# Swapping residues in a nanobody against a DUF5615 protein

The target was a DUF5615 domain-containing protein from Hyphomicrobiales.

Target sequence: MNFLLDAGVPISVGRTLQEHNHSVIFYPEVLPEKATDLHVCETALRNDAILVAIDGDMRRIANRFGNNPRFDKLSLLHFGCNEALAAKRLTQAMALIEAEWAFKLEKASRRLWFEVTGQYFKTVR

Starting nanobody, numbered sequentially rather than by an antibody scheme: QLQLVESGGGLVQAGGSMRLSCAASRNINGYIVGWHRQAPGKQRELVAKIAFQIPNYADSVKGRFTISRDNTKNTVYLQMNSLKVEDTAVYYCAAFNSVMRERYWGQGTQVTVSS

Folding the sequences together gives this model.
């Protein structure tokens, strides 16, 4: 799986994804400093990458990226937990995330939409 | 350990074309892979890099050079067109892990552009 990480995502999340044999790039390393949210989303879509975010709540993230029909196929992994817990919660969620990705790959119209909180995991299909 | 081997360098006349290859010893999809060059007496400079399928170029090579990758062969290419004498350098392949902040280098390939 290809993961494109926001600069605010802890390095430990990136390490956890790499330890599970996934490809991880922090998007500030490959996009202009002034890249817009539109540019980031288009980059993720073109590279069949999952955008990883930890900022704000899931409702704000859905409004930011989910309301535009151009991005209705954007895959998102969002952390709604304390940054110190994100890598641990990710490890606990990893098998389910991989299953949701396999489900997404069955049809071009599908995306992964996954939230990791301190108390639960949430998927939107 | 990641190993990188460059090939395709040599002598070419100005205005000519050349393709460099960088073969990796394993899958490099999660790496930022780039070409750097060093002319005699000058500092090593980034020429082009690719992350997933996202290319970036130095201003001096935009429109002339194209970076690409074939993940099935673990190989990154640099197509160099409209070559100039000032493109003469040793070209190095590098792979960067953005999480661990580790960079691996190849041994380089000489490109010589004659007028």
């Amino acid at each position: 799986m290809n993961f494109l990480l926001d600069a605010g995502v802890p390095i430990s999340v990136g390490r956890t994804l790499q330890e599970h044999n996934h490809s991880v790039i922090f998007y500030p390393e490959v996009l202009p400093e002034k890249a817009t949210d539109l540019h980031v989303c288009e980059t993720a879509l073109r590279n069949d990458a999952i955008l990883v975010a930890i900022d704000g709540d899931m409702r704000r993230i859905a409004n930011r990226f989910g309301n535009n029909p151009r991005f209705d196929k954007l895959s998102l992994l969002h952390f709604g937990c304390n940054e110190a817990l994100a890598a641990k919660r990710l490890t606990q969620a990893m098998a389910l995330i991989e299953a949701e990705w396999a489900f997404k790959l069955e049809k071009a119209s599908r995306r992964l939409w996954f939230e990791v909180t301190g108390q639960y995991f949430k998927t939107v299909r | 350990q990641l190993q990188l081997v460059e090939s395709g360098g040599g002598l070419v006349q100005a205005g000519g074309s050349m393709r460099l290859s960088c073969a990796a010893s394993r899958n490099i999809n999660g790496y930022i892979v780039g070409w750097h060059r060093q002319a005699p007496g000058k500092q090593r400079e980034l020429v082009a890099k690719i992350a997933f399928q996202i290319p970036n170029y130095a201003d001096s090579v935009k429109g002339r050079f194209t970076i690409s990758r074939d993940n099935t062969k673990n190989t990154v290419y640099l197509q160099m067109n409209s070559l100039k004498v000032e493109d003469t350098a040793v070209y190095y392949c590098a792979a960067f892990n953005s999480v661990m902040r580790e960079r691996y280098w190849g041994q380089g390939t000489q490109v010589t552009v004659s007028s």

The structures and binding effects described here, however plausible, were predicted and never measured.

## Design 1: Position 30

The first swap was glycine 30 to arginine, in the binder's CDR1 loop, where the glycine had only grazed target Ser23, Val24 and Ile25. It was a predicted loss for binding, so the starting nanobody remained the parent sequence.

Arg30 lay against target Gln18 and hydrogen-bonded to its backbone, but binder Asn29 traded its hydrogen bonds to target Asn2 and Ser23 for a backbone bond to Ser23. Disturbing this neighbor may have cost more than the arginine added.

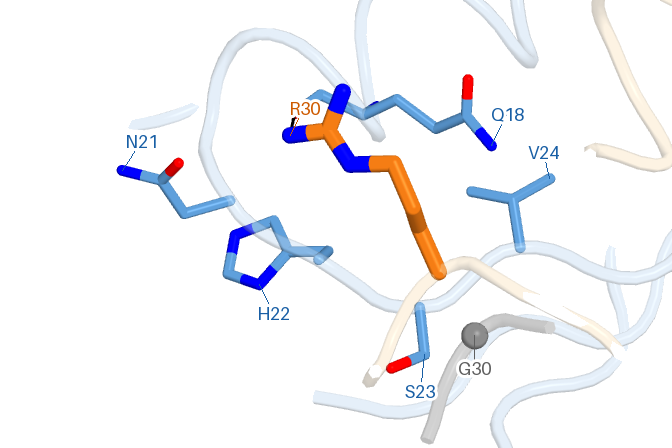
Glycine 30 (old, gray) to arginine (new, orange), with target Gln18, Ser23 and Val24 in blue. In every panel, a dashed line is a polar contact in that particular model; the description keeps to bonds found in a majority of the models.

## Design 2: Positions 53 and 100

This design paired glutamine 53 to asparagine in CDR2 with methionine 100 to aspartate in CDR3. Gln53 had made a backbone hydrogen bond with target Asn47, and Met100 had rested on target Arg15. The computed consequence was that binding held, and the parent sequence stayed unchanged.

Asn53 kept the backbone bond, while Asp100 had no lasting contact and binder Phe96 settled against target Glu29. The methionine's packing was probably dispensable.

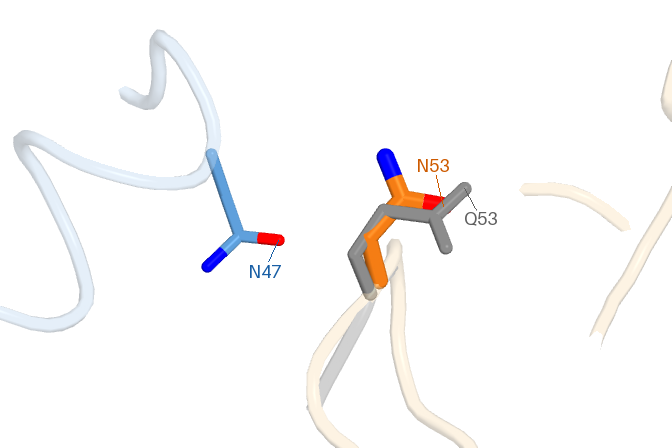
Glutamine 53 to asparagine, beside target Asn47.

## Design 3: Positions 30, 96 and 100

Glycine 30 to arginine and methionine 100 to aspartate returned, alongside phenylalanine 96 to lysine in CDR3. On the target, Gly30 had skimmed Ser23 through Ile25, Met100 had leaned on Arg15, and Phe96 had just brushed Glu29. The binder ended up binding better in the prediction and became the parent sequence.

Lys96 formed a salt bridge with target Glu29, replacing that of binder Arg101, and binder Ser98 gained a hydrogen bond to the same glutamate. Arg30 lay on target Ser23, while Asp100 found no steady partner. Since the other swaps had brought no gain earlier, the positive charge beside Glu29 was the likeliest contributor, though it was never tested alone.

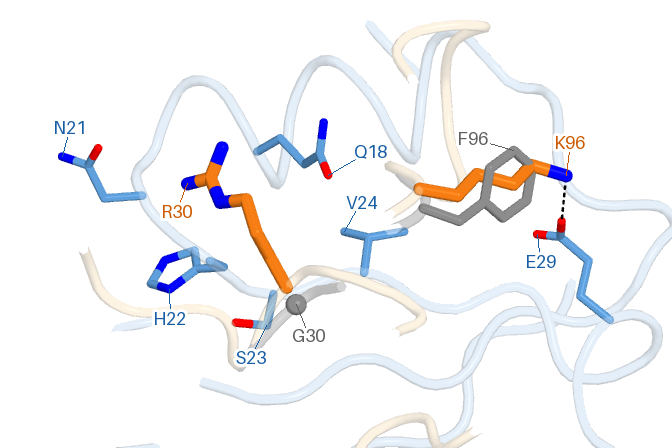
Glycine 30 to arginine and phenylalanine 96 to lysine, with target Gln18, Ser23 and Glu29.

## Design 4: Position 52

Phenylalanine 52 to isoleucine replaced a CDR2 ring nestled among target Asn2, Phe3, Ser23, Ile25 and Asn47. With this swap applied, predicted binding was greatly reduced, and the phenylalanine stayed.

The variant could not be placed reliably on the target. A smaller, branched side chain probably could not cover the surface that the flat ring had.

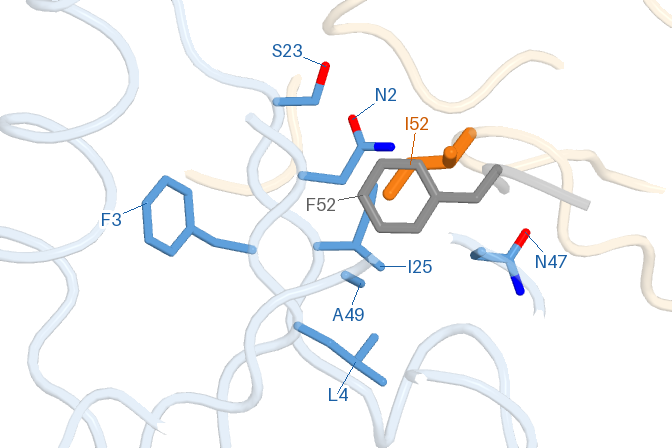
Phenylalanine 52 to isoleucine, among target Asn2, Phe3, Ser23, Ile25 and Asn47.

## Design 5: Position 98

Next came serine 98 to phenylalanine in CDR3. The serine had touched target Ile25 and hydrogen-bonded to Glu29 and the Phe26 backbone. As a result of the swap, modelled affinity decreased, and the design was dropped.

Phe98 pressed against target Ile11, Phe26 and Glu29, but the hydrogen bonds vanished and binder Val99 left target Val24. Added hydrophobic surface apparently did not repay the loss of a well-placed hydroxyl.

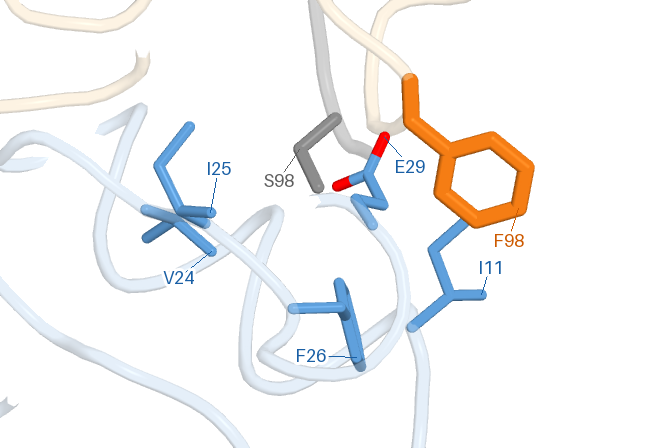
Serine 98 to phenylalanine, near target Ile11, Phe26 and Glu29.

## Design 6: Positions 29, 54 and 98

The swaps were asparagine 29 to tyrosine, isoleucine 54 to methionine and serine 98 to leucine. Asn29 had hydrogen-bonded to target Asn2 and Ser23, Ile54 in CDR2 had sat against target Val30 and Thr43, and Ser98 had bonded to target Phe26 and Glu29. Predicted binding under this combination was severely impaired, and none was kept.

No dependable arrangement of the complex emerged. Removing small hydrogen-bonding side chains from separate loops was a plausible cause, but the individual effects could not be separated.

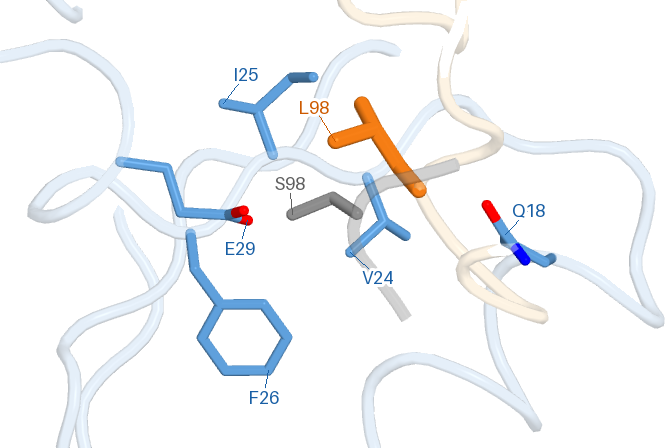
Serine 98 to leucine, with the variant laid onto the earlier design's pose near target Ile25, Phe26 and Glu29.

## Design 7: Position 97

Asparagine 97 to threonine changed a CDR3 residue that had hydrogen-bonded to target Gln18. The swap was a predicted gain for binding and entered the parent sequence.

Thr97 kept a hydrogen bond to Gln18 and also packed against it, while binder Val99 gained target Ile11 and lost Val24. Threonine carries a methyl group beside its hydroxyl, which likely allowed a closer fit without sacrificing the polar contact.

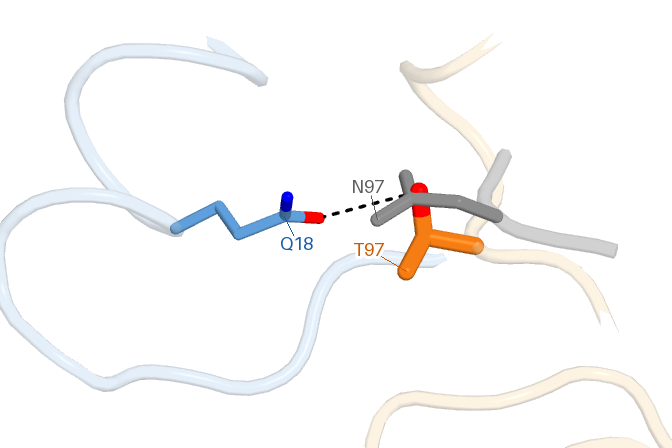
Asparagine 97 to threonine, beside target Gln18.

## Design 8: Positions 32, 98 and 100

This design combined isoleucine 32 to valine, serine 98 to tyrosine and aspartate 100 to threonine. Ile32 in CDR1 had contacted target Ile25 and Glu29, Ser98 had bonded to target Phe26 and Glu29, and Asp100 by now hydrogen-bonded to target Gln18. The computed consequence was that binding worsened sharply, so the parent sequence stood.

The binder's placement was too uncertain to read contacts from. A bulky ring at position 98 may have hurt, as in design 5, although the other swaps could have contributed.

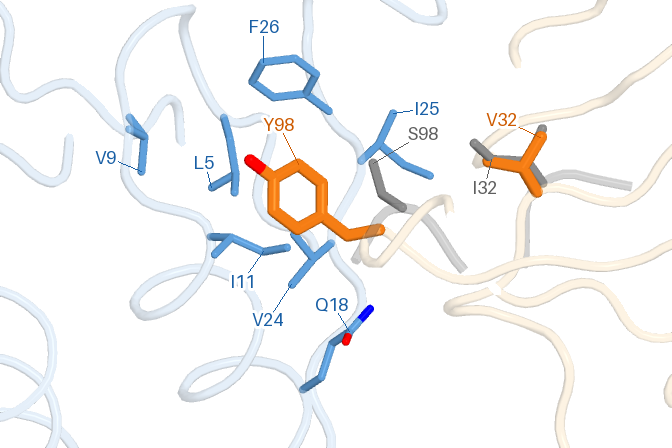
Serine 98 to tyrosine and isoleucine 32 to valine, with target Ile11, Val24, Ile25 and Phe26.

## Design 9: Positions 49, 98 and 99

Lysine 49 to aspartate came with serine 98 to tryptophan and valine 99 to aspartate. Lys49 in CDR2 had hydrogen-bonded to the target's Glu29 backbone, Ser98 had bonded to target Phe26 and Glu29, and Val99 had nestled against target Ile11, Gly14, Arg15 and Gln18. The binder ended up binding worse in the prediction and was set aside.

It sat differently on the target, with none of the new residues in steady contact. Negative charge near the target glutamate, or in the valine's snug site, may have disfavored the old arrangement, as may the tryptophan's bulk.

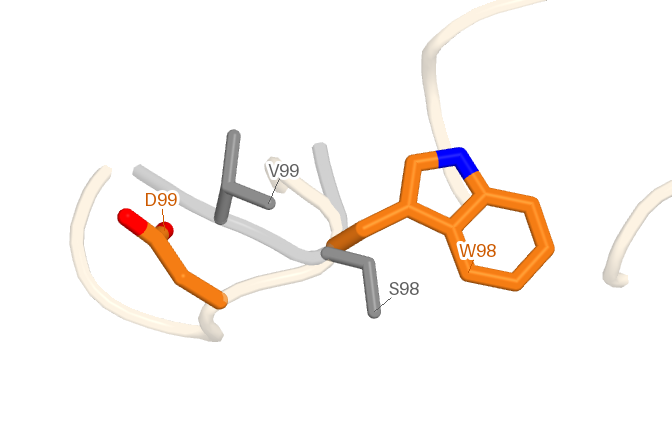
Valine 99 to aspartate and serine 98 to tryptophan, with the old binder laid onto the new pose and no target residue near enough to draw.

## Design 10: Positions 55 and 101

Proline 55 to threonine in CDR2 and arginine 101 to aspartate in CDR3 altered residues with no persistent target contact. With these applied, predicted binding was enhanced, and both joined the parent sequence.

Neither new residue engaged the target, and binder Ile54 lost a contact with target Asn47. The contacts did not explain this gain.

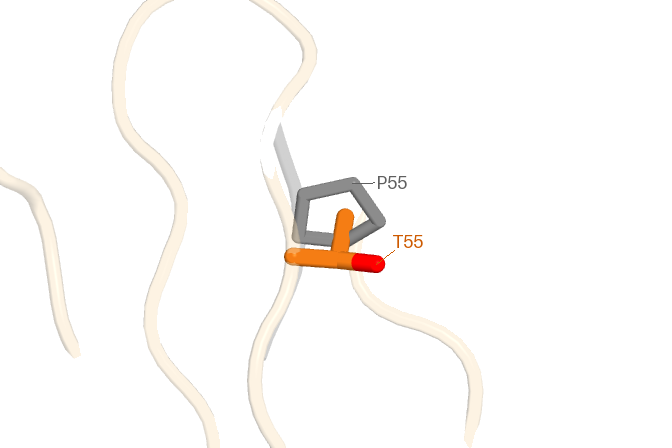
Proline 55 to threonine, with no target residue near enough to draw.

## Design 11: Position 53

Glutamine 53 to asparagine was now tried alone, at the residue that made a backbone hydrogen bond with target Asn47. Modelled affinity held, and Gln53 was retained.

Asn53 made the same bond, which presumably depended little on side-chain length.

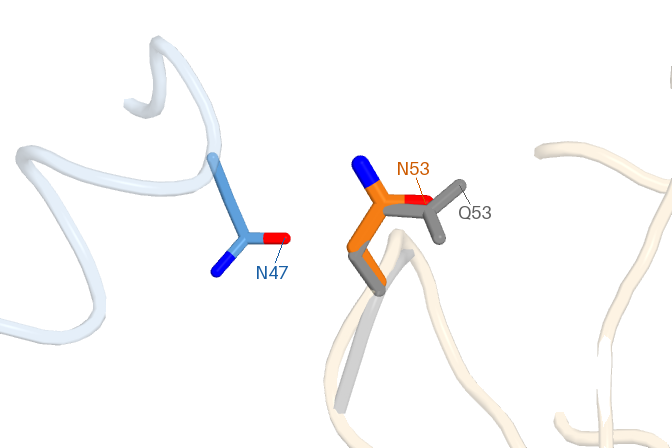
Glutamine 53 to asparagine, next to target Asn47.

## Design 12: Position 54

Isoleucine 54 to methionine was also tried alone, replacing a side chain that touched target Val30 and Thr43. Predicted binding under this swap was preserved, and the parent sequence kept its isoleucine.

The longer methionine additionally reached target Leu4, Ile25, Tyr27 and Leu31, while binder Ile32 lost its contact with Ile25. That loss, or the cost of ordering a flexible chain, may have offset the wider packing.

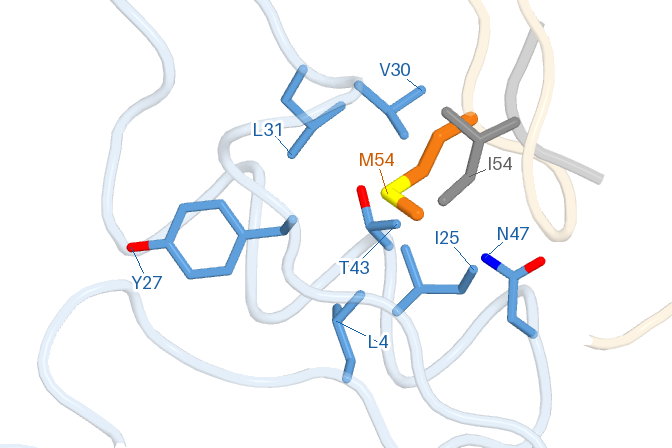
Isoleucine 54 to methionine, among target Leu4, Ile25, Tyr27, Val30, Leu31 and Thr43.

## Design 13: Position 30

Arginine 30 to asparagine shortened a side chain that had rested on target Ser23. The swap was binding-neutral in the prediction and was not carried forward.

Asn30 touched target Gln18 and Ser23 and hydrogen-bonded to Gln18 and the Val24 backbone, while binder Ile32 again lost target Ile25. New hydrogen bonds replace bonds to water, which may explain why these brought no net benefit.

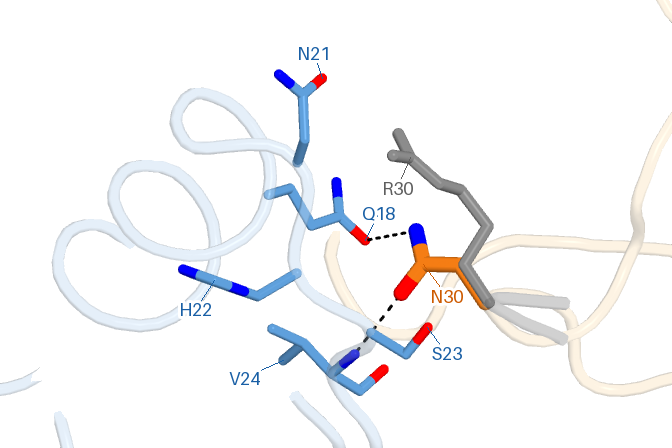
Arginine 30 to asparagine, near target Gln18, Ser23 and Val24.

## Design 14: Positions 96, 98 and 99

CDR3 received lysine 96 to histidine, serine 98 to valine and valine 99 to aspartate. The old residues had supplied, respectively, the salt bridge to target Glu29, hydrogen bonds to Phe26 and Glu29, and packing against the target helix bearing Ile11, Gly14 and Arg15. The computed consequence was much weaker binding, and the design was discarded.

The binder shifted, none of the new residues held a contact, and its Asn29 and Asn56 lost their hydrogen bonds to the target. This suggested that CDR3 helped position the other loops.

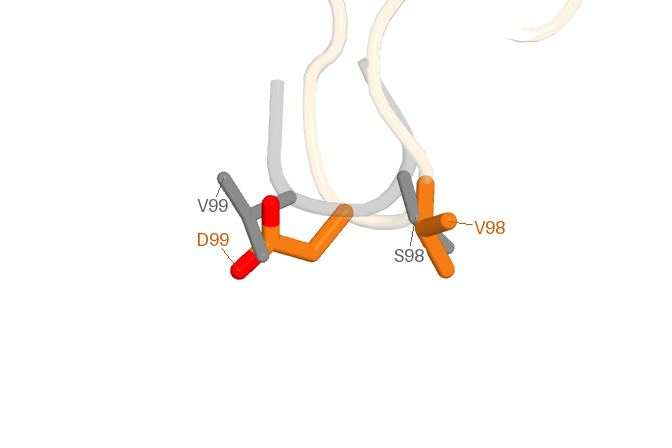
Serine 98 to valine and valine 99 to aspartate, with the old binder laid onto the new pose and no target residue within drawing range.

## Design 15: Position 52

Phenylalanine 52 to histidine revisited the ring that lay against target Asn2, Phe3, Ser23, Ile25 and Asn47. The binder ended up with far poorer predicted binding, so Phe52 remained.

The nanobody adopted another pose, in which His52 had no stable partner. Together with design 4, this implied that the site needed a ring both large and hydrophobic.

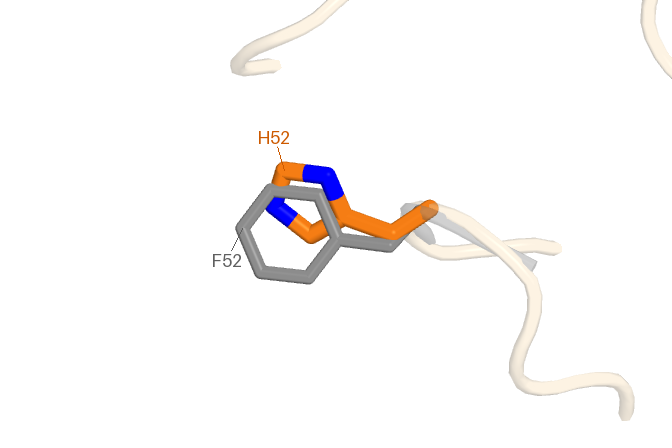
Phenylalanine 52 to histidine, with the old binder laid onto the new pose and no target residue close enough to show.

## Design 16: Position 51

Alanine 51 to leucine enlarged a CDR2 residue that touched target Ile25. With this swap applied, binding was expected to fall steeply, and the alanine was kept.

Leu51 contacted target Ile25 and Val30, but binder Ile32 lost Ile25 and binder Asn29 lost its hydrogen bonds to target Asn2 and Ser23. The extra bulk probably pushed CDR1 out of place.

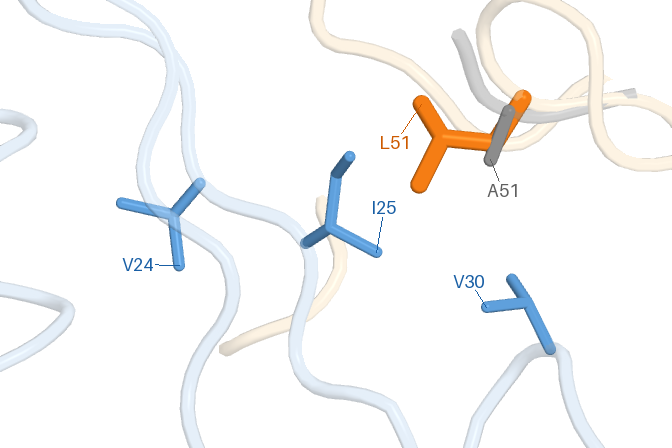
Alanine 51 to leucine, beside target Val24, Ile25 and Val30.

## Design 17: Positions 56 and 99

Asparagine 56 to tyrosine was paired with valine 99 to leucine. Asn56 in CDR2 had hydrogen-bonded to the target's Val30 backbone, and Val99 had lain against target Ile11, Gly14 and Arg15. As a result of the pair, predicted affinity decreased, and neither was adopted.

Tyr56 made no lasting contact, while Leu99 stayed on the target helix but exchanged Ile11 for Gln18. Either the missing hydrogen bond or the altered fit could have been responsible.

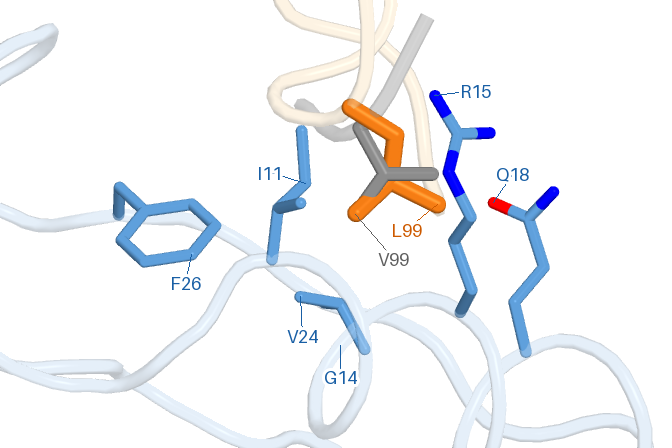
Valine 99 to leucine, with target Ile11, Gly14, Arg15 and Gln18.

## Design 18: Positions 29 and 49

Asparagine 29 to histidine accompanied lysine 49 to arginine. Asn29 had hydrogen-bonded to target Asn2 and Ser23, and Lys49 to the target's Glu29 backbone. Modelled binding under these swaps was impaired, leaving the parent sequence in place.

Arg49 preserved the backbone bond, whereas His29 bonded only to Ser23. Losing the link to Asn2 was a plausible cause, though neither swap was tested alone.

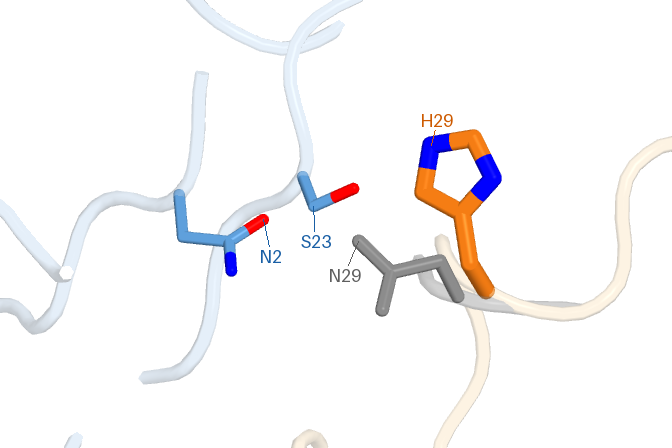
Asparagine 29 to histidine, beside target Asn2 and Ser23.

## What the predictions favored

Design 10 was the best overall, with a confidently modelled interface and far better predicted binding than the start. It carried Arg30, Thr55, Lys96, Thr97, Asp100 and Asp101.

Final nanobody: QLQLVESGGGLVQAGGSMRLSCAASRNINRYIVGWHRQAPGKQRELVAKIAFQITNYADSVKGRFTISRDNTKNTVYLQMNSLKVEDTAVYYCAAKTSVDDERYWGQGTQVTVSS

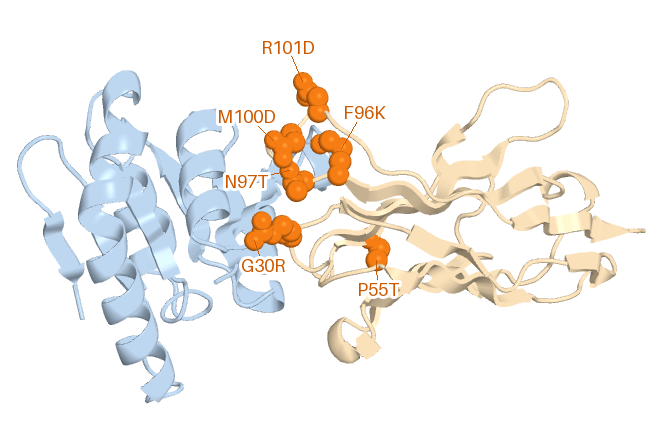
The whole final complex, with the target pale blue, the binder pale orange and side chains that differ from the start as orange spheres.

The predictions favored a binder that surrounded target Ile25 with a large hydrophobic ring at position 52, a small alanine at 51 and an isoleucine at 32. In CDR3, they favored a positive lysine at 96 facing target Glu29, a threonine at 97 against Gln18, a small hydrogen-bonding serine at 98 and a compact hydrophobic valine at 99 on the target helix. Binder Asn29, Lys49 and Asn56 supplied further hydrogen bonds, though swaps at those positions, and at 96 and 99, were only seen in combinations.

Positions 30, 53 and 54 tolerated some change, but extra contacts there did not by themselves improve predicted binding. The changes to avoid were replacing Phe52, adding bulk at 51 or 98, disturbing the hydrogen bonds of Asn29 and, less certainly, placing a negative charge at 49 or 99.